# Nanobody mutations against an alkyl sulfatase C-terminal domain protein

The target is an alkyl sulfatase C-terminal domain-containing protein from Paraglaciecola.

Target sequence: MKRASFISIDDEDVDLILSFALEDEALGVRSLILMRTPKFESLVIEEERGVRVSLEGQETDEEDSMLVRVTLSSKDIEIATMTGIYKVDLSKVGKAELDSVYPFLQKMNFDNKFEISHA

Starting nanobody, with both chains numbered sequentially: QVQLQESGGGLVQAGGSLRLSCAASGSDEDPIFMGWYRQAPGKEREFVAAIIRPGFKIYADSVKGRFTISRDNAKNTVYLQMNSLKPEDTAVYYCAVVLKPNTDEMYWGQGTQVTVSS

Predicted complex (target, then binder):
């Protein structure tokens, strides 16, 4: 399980971005990013809409990296995609940042594209 | 200011193929939308295909399975591979880009003509 040094939320005009700065022995930090840009999704069918998950330095196919499920607890978060699972230790993340995660995930999930569980 | 240059249009027989290119220059911004629209004579401009951030490829129903969009990020260039072309694909094809911070503004190329003869 990789530990996040901090998280970042960007709730800009068109972009919805949740980032975890994961501690990495070789790189210092690797970013795990959940991103969605709803403005243009009206141009595609419902099945093609959703949140993409990417890890810095890793190439993925668009379909293979779609978010399926998030399980959030007081100490970690599990991020399940169509091809894999990321488990992130949140013990270093401050309470204010942690308290913002669940509401933001709900905002990203305005049309129920993935499951959110609170443990 | 961003400048868009389309190329690759031309005359082709039905069933043939063409590959369109659009090179973007004059901006350091990473596009949140980069793709193609087309306009046939007497019709309104319509969406064809695009890549939207964070990497979704999106297609109009009329071109799915026949057209493929791709992007070379190093060259800031988007490509549209058009296969199994039909006379109804005849149109001027326009490259279109949306950049931050003015996300309500769409930048357009000058267009490239595609003509599909029967």
């Amino acid at each position: 399980m990789k530990r996040a040094s901090f998280i970042s939320i960007d709730d800009e005009d068109v972009d919805l971005i949740l980032s975890f700065a994961l501690e990495d022995e070789a790189l210092g930090v690797r970013s795990l990013i959940l991103m969605r840009t709803p403005k243009f999704e009206s141009l595609v069918i419902e099945e093609e809409r959703g949140v993409r998950v990417s890890l810095e330095g890793q190439e993925t196919d668009e379909e293979d990296s779609m978010l399926v499920r998030v399980t959030l607890s007081s100490k970690d978060i599990e991020i399940a995609t169509m091809t894999g699972i990321y488990k992130v230790d949140l013990s270093k993340v401050g309470k204010a940042e942690l308290d913002s995660v669940y509401p933001f995930l709900q905002k990203m999930n305005f049309d129920n594209k993935f499951e959110i569980s609170h443990a | 200011q961003v400048q868009l240059q389309e190329s690759g249009g031309g005359l082709v027989q039905a069933g043939g193929s063409l590959r369109l290119s659009c090179a973007a220059s004059g901006s350091d911004e990473d596009p949140i939308f980069m793709g193609w629209y087309r306009q046939a004579p007497g019709k309104e401009r319509e969406f064809v295909a695009a890549i939207i951030r964070p990497g979704f490829k999106i297609y109009a129903d009329s071109v799915k399975g026949r057209f493929t969009i791709s992007r070379d990020n190093a060259k800031n260039t988007v490509y549209l591979q058009m296969n199994s072309l039909k006379p109804e694909d005849t149109a001027v094809y326009y490259c279109a880009v949306v950049l931050k911070p003015n996300t309500d503004e769409m930048y357009w190329g000058q267009g490239t003509q595609v003509t599909v003869s029967s």

All structures and binding outcomes here are computed predictions, untested by experiment.

## Mutant 1

Problem: Is F33H predicted to engage the target better than the starting design?

Solution: No, it fares far worse. Phe33 in CDR1 rests against the target's helical Phe40 and Leu43. With histidine, no reliable pose emerges, suggesting that this greasy patch rejects a smaller, polar ring.

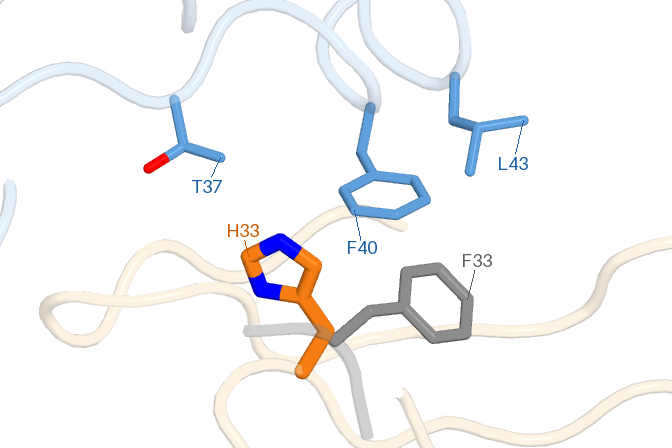
F33H laid onto the earlier pose near target Thr37, Phe40 and Leu43, with the old side chain gray, the new orange and target residues blue. Each close-up shows one of several predicted models, with close polar atoms joined by dashes; a bond that most other predictions lack is treated as absent in the text.

## Mutant 2

Problem: Briefly, what does I52F/V98N do to predicted binding?

Solution: Essentially nothing. In CDR2, Phe52 keeps isoleucine's contact with target Phe40 and adds Thr37. In CDR3, Asn98 meets Phe40 as valine did. Gains and losses may cancel, and neither mutation is kept.

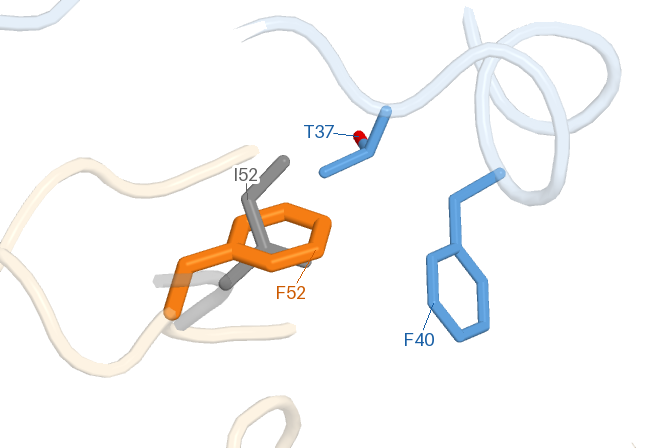
I52F beside target Thr37 and Phe40, with the old binder laid onto the new pose.

## Mutant 3

Problem: Does I58E gain or lose predicted affinity?

Solution: It loses heavily. Ile58 in CDR2 lies against the target's Leu43 and Val44, and glutamate leaves the binding pose uncertain. Burying a charge against these hydrocarbon side chains is probably too costly.

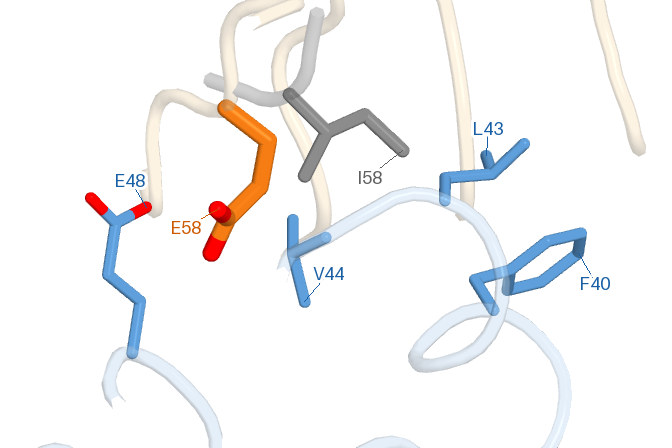
I58E near target Phe40, Leu43, Val44 and Glu48.

## Mutant 4

Problem: Does F56M help, hurt or leave modelled binding unchanged?

Solution: It helps, and is carried forward. Phe56 in CDR2 leans on target Arg52, while methionine also reaches Met35 and Thr37. A flexible chain seems to follow this surface better than a rigid ring.

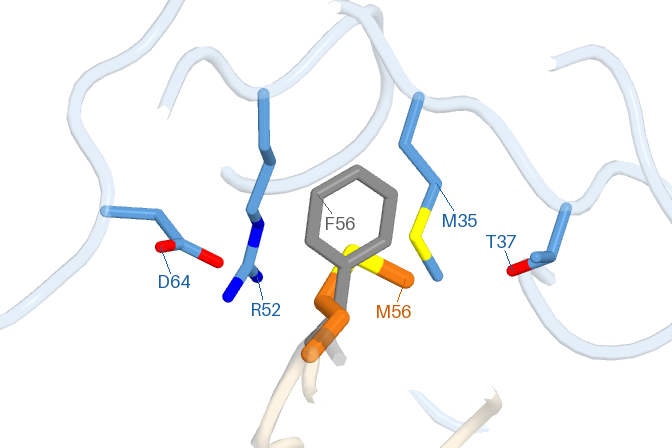
F56M near target Met35, Thr37 and Arg52, with the old binder laid onto the new pose.

## Mutant 5

Problem: Is K57W/Y59N a stronger, weaker or unchanged binder in the prediction?

Solution: Much weaker. The backbone of Lys57 in CDR2 hydrogen-bonds to target Arg52. Trp57 loses that bond and only grazes the surface, while position 59 makes little contact before or after. The lost bond may matter, but the mutations' effects cannot be separated.

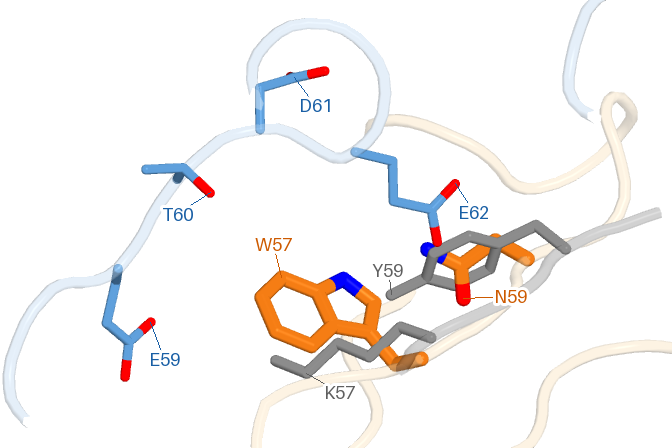
K57W/Y59N near target Glu59, Thr60, Asp61 and Glu62.

## Mutant 6

Problem: Would V98F be predicted to bind better than the best design so far?

Solution: No, it does worse. Val98 touches target Phe40, and the larger ring adds Val14 and Lys39, but the pose shifts. Although new contacts form, binder Lys64 loses its salt bridge to Glu48, and Thr103 and Asp104 lose their bonds to Lys39. The site appears too tight for phenylalanine.

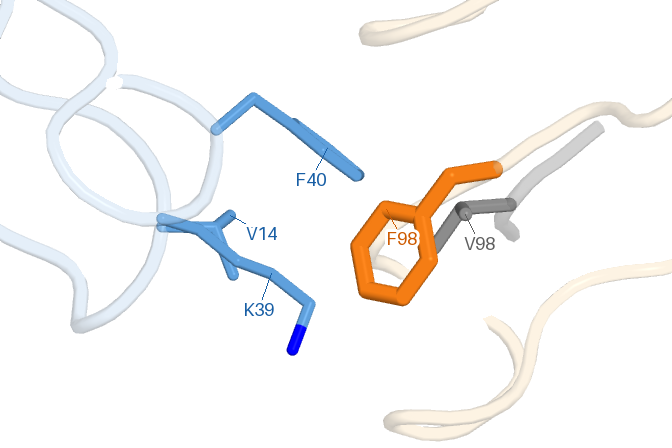
V98F beside target Val14, Lys39 and Phe40.

## Mutant 7

Problem: What is the expected effect of P54Y on binding?

Solution: It improves binding and joins F56M. Pro54 in CDR2 sits on the target's Ile33 and Met35, and tyrosine extends to Ile17. Broader coverage of these hydrophobic strand residues plausibly outweighs a lost contact between binder Ile58 and Leu43.

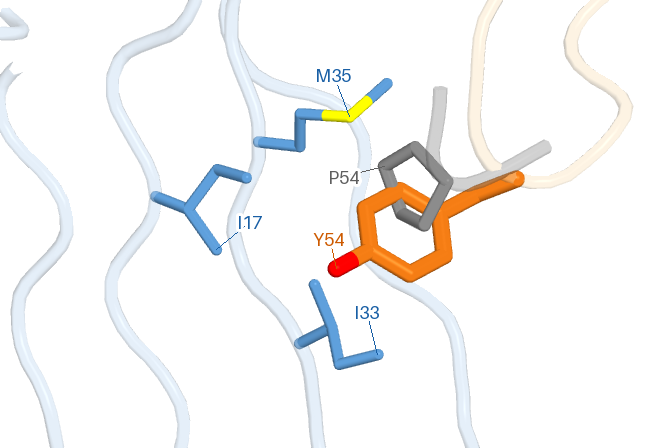
P54Y beside target Ile17, Ile33 and Met35.

## Mutant 8

Problem: Does R53S/Y59S gain or lose computed affinity?

Solution: Neither, and it is not kept. In CDR2, Arg53's salt bridge to target Asp15 becomes a serine hydrogen bond, while position 59 stays peripheral. A small polar partner may satisfy Asp15, at least in this combination.

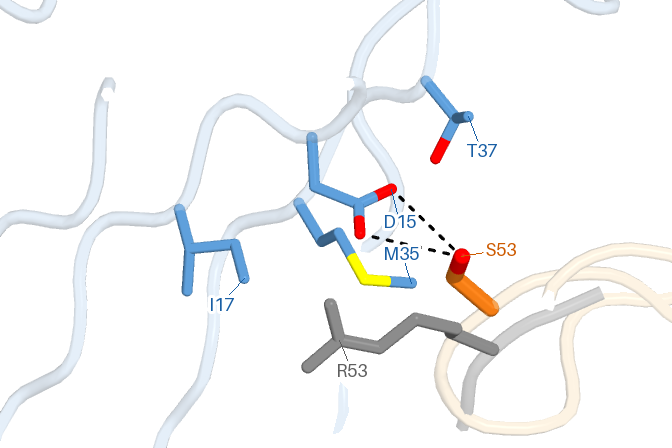
R53S near target Asp15, Ile17, Met35 and Thr37.

## Mutant 9

Problem: How does Y54W/D104Q rate for predicted binding: helpful, harmful or neutral?

Solution: Harmful. Trp54 covers the same target residues as tyrosine: Ile17, Ile33 and Met35. In CDR3, Gln104 gives up aspartate's salt bridge and only brushes target Lys39. This mutant alone cannot show which change is responsible.

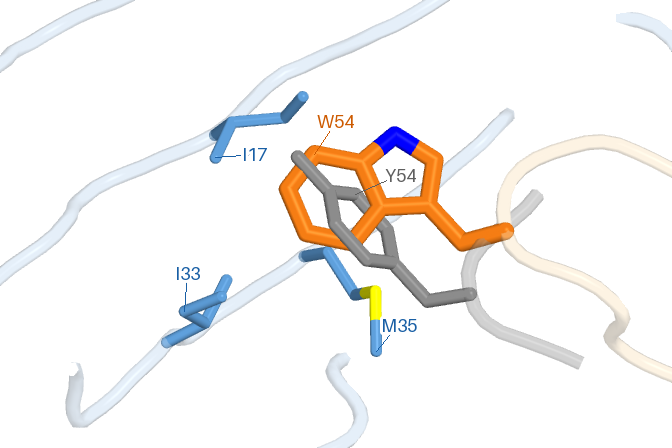
Y54W beside target Ile17, Ile33 and Met35.

## Mutant 10

Problem: Does I32L/M56S model as a stronger, weaker or unchanged binder?

Solution: Far weaker, with no dependable pose. Ile32 in CDR1 contacts target Val14 and Phe40, and Met56 contacts Met35 and Arg52. Leucine branches differently and serine removes most of a nonpolar chain, so either could disrupt the packing.

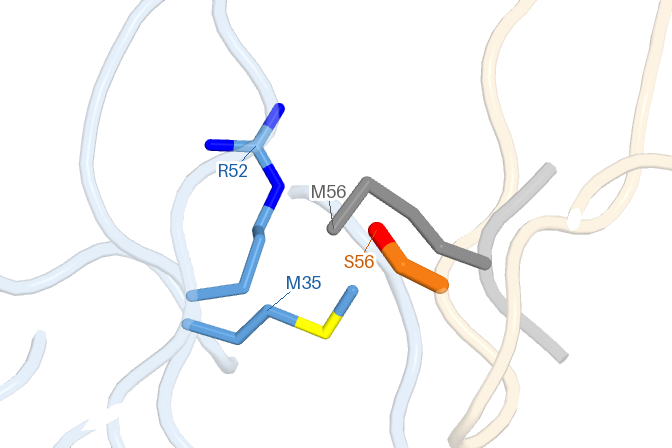
M56S near target Met35 and Arg52.

## Mutant 11

Problem: Would predictions prefer D104F to the best design so far?

Solution: No, it is far worse. Phenylalanine trades the salt bridge with target Lys39 for packing against Lys39 and Phe40. Binder Ile32 loses Phe40, and Thr103 loses its backbone hydrogen bond to Lys39, so the ring may be crowding its neighbours.

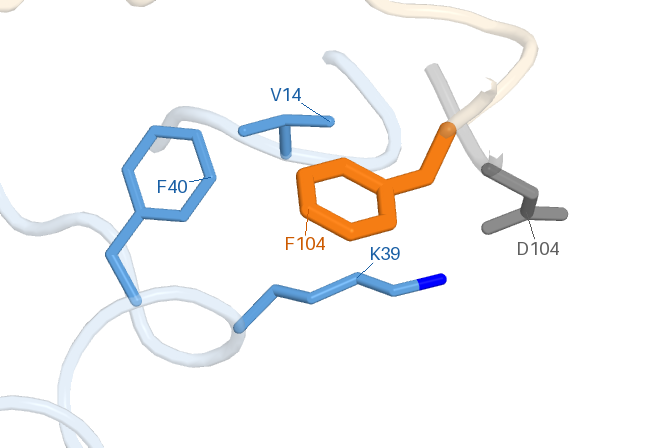
D104F near target Val14, Lys39 and Phe40.

## Mutant 12

Problem: In brief, how does F33Y affect modelled binding?

Solution: It impairs it severely. Adding just a hydroxyl to the ring facing target Phe40 and Leu43 leaves no trustworthy pose. Together with F33H, this suggests a snug site that needs a wholly nonpolar ring.

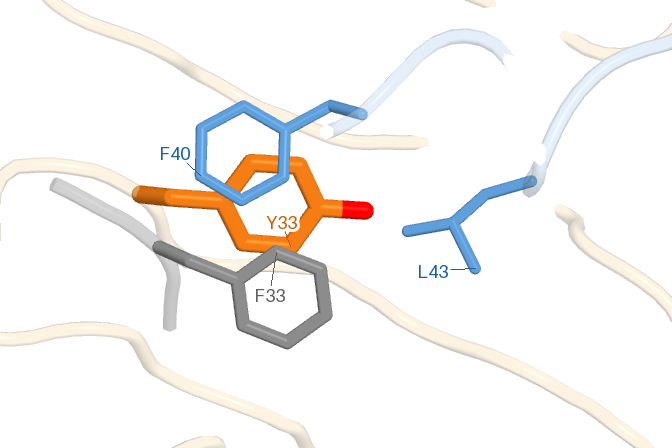
F33Y beside target Phe40 and Leu43.

## Mutant 13

Problem: Is R53K expected to gain or lose affinity?

Solution: It loses affinity. Lysine preserves the salt bridge to target Asp15 and adds contact with Met35. These contacts do not explain the decline, but positive charge alone is evidently not enough.

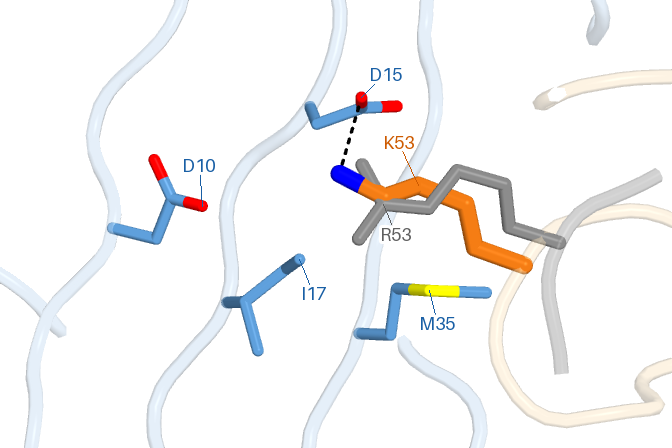
R53K near target Asp10, Asp15, Ile17 and Met35.

## Mutant 14

Problem: Does R53L help, hurt or make no difference to predicted binding?

Solution: It hurts. Leucine presses against target Asp15 and Met35 but cannot hydrogen-bond to the carboxylate. Given the arginine, serine and lysine results, a suitable polar contact seems to matter more here than charge or added packing.

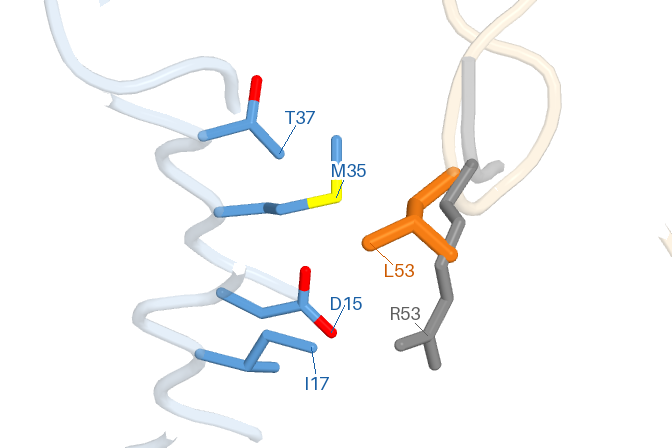
R53L near target Asp15, Ile17, Met35 and Thr37.

## Mutant 15

Problem: Where does D104Q alone fall in the predictions: stronger, weaker or unchanged?

Solution: Unchanged, so aspartate stays. Glutamine makes only glancing contact with target Lys39, suggesting that the salt bridge is dispensable. This points to Y54W as the likely liability in mutant 9, although its contacts do not show why.

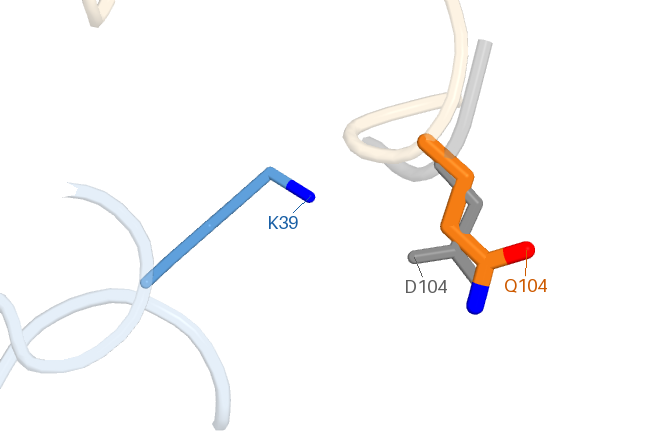
D104Q beside target Lys39.

## Mutant 16

Problem: Is I52L predicted to engage the target better than the best design so far?

Solution: Yes, and it is kept. Leucine touches target Thr37 and Phe40, just as isoleucine does. Elsewhere, binder Ile32 reaches Lys39, Arg53 forms a salt bridge with Asp13, and Tyr54 exchanges Ile33 for Asp15. Moving the side chain's branch may let the loops settle more comfortably.

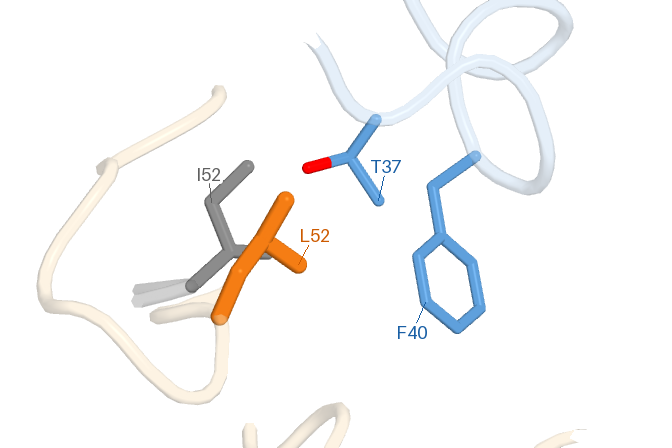
I52L beside target Thr37 and Phe40.

## Mutant 17

Problem: Briefly, what does G55D/I58L do to computed binding?

Solution: It improves it, and both mutations are kept. Position 55 in CDR2 has no lasting target contact before or after, and Leu58 meets target Val44 as isoleucine did. Binder Leu52 gains Met35, Arg53 switches from Asp13 to Asp10, Tyr54 returns from Asp15 to Ile33, and Ile32 loses Lys39. The benefit may be indirect, and neither mutation can claim it alone.

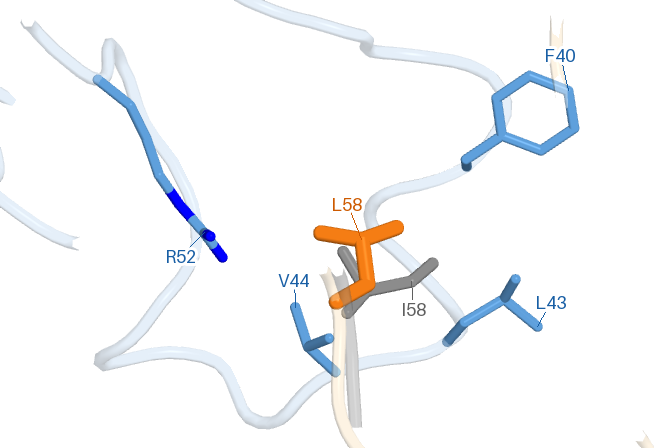
I58L near target Phe40, Leu43, Val44 and Arg52.

## Mutant 18

Problem: Does D104N gain or lose predicted affinity?

Solution: Neither, so aspartate remains. Asparagine replaces the salt bridge to target Lys39 with a hydrogen bond. As with glutamine, a neutral polar side chain seems sufficient.

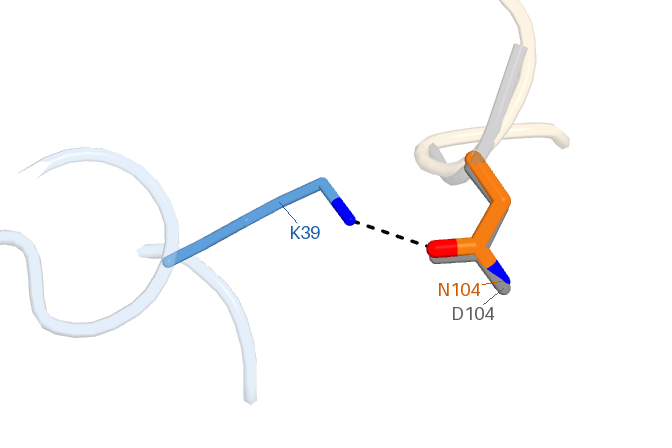
D104N beside target Lys39.

## What this target wants from a binder

The best design overall is mutant 17, carrying I52L/P54Y/G55D/F56M/I58L, all in CDR2. It is predicted to bind far better than the start, with a confidently modelled interface.

Final sequence: QVQLQESGGGLVQAGGSLRLSCAASGSDEDPIFMGWYRQAPGKEREFVAAILRYDMKLYADSVKGRFTISRDNAKNTVYLQMNSLKPEDTAVYYCAVVLKPNTDEMYWGQGTQVTVSS

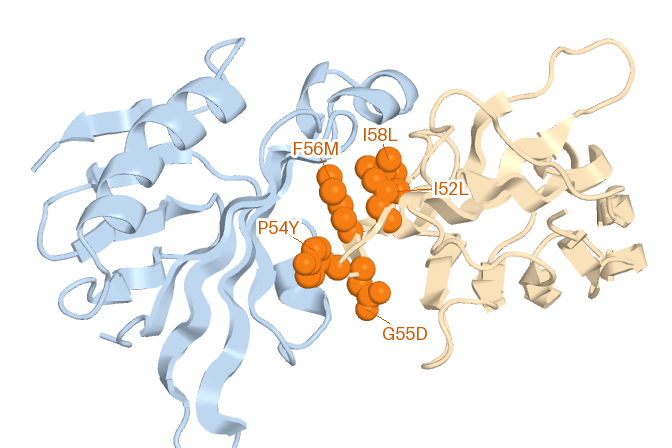
The whole final complex, with the target pale blue, the binder pale orange and side chains that differ from the start as orange spheres.

The predictions favor close nonpolar packing around the target's Phe40, Leu43 and Val44. Binder Phe33 appears essential, supported by Ile32, Phe47, Leu52, a compact residue at 98 and an aliphatic one at 58. On the target's strands, they favor binder Tyr54 over Ile17, Ile33 and Met35, and flexible Met56 across Met35, Thr37 and Arg52, with the backbone bond from Lys57 preserved.

Around this core, they favor binder Arg53 facing target Asp10 and Asp15, though serine is tolerated in a double mutant. Position 104 can be aspartate, asparagine or glutamine beside target Lys39.

They disfavor polar rings at binder position 33, glutamate at 58, phenylalanine at 98 or 104, lysine or leucine at 53, and probably tryptophan at 54. Extra contacts seem to pay only when they leave the surrounding fit largely intact.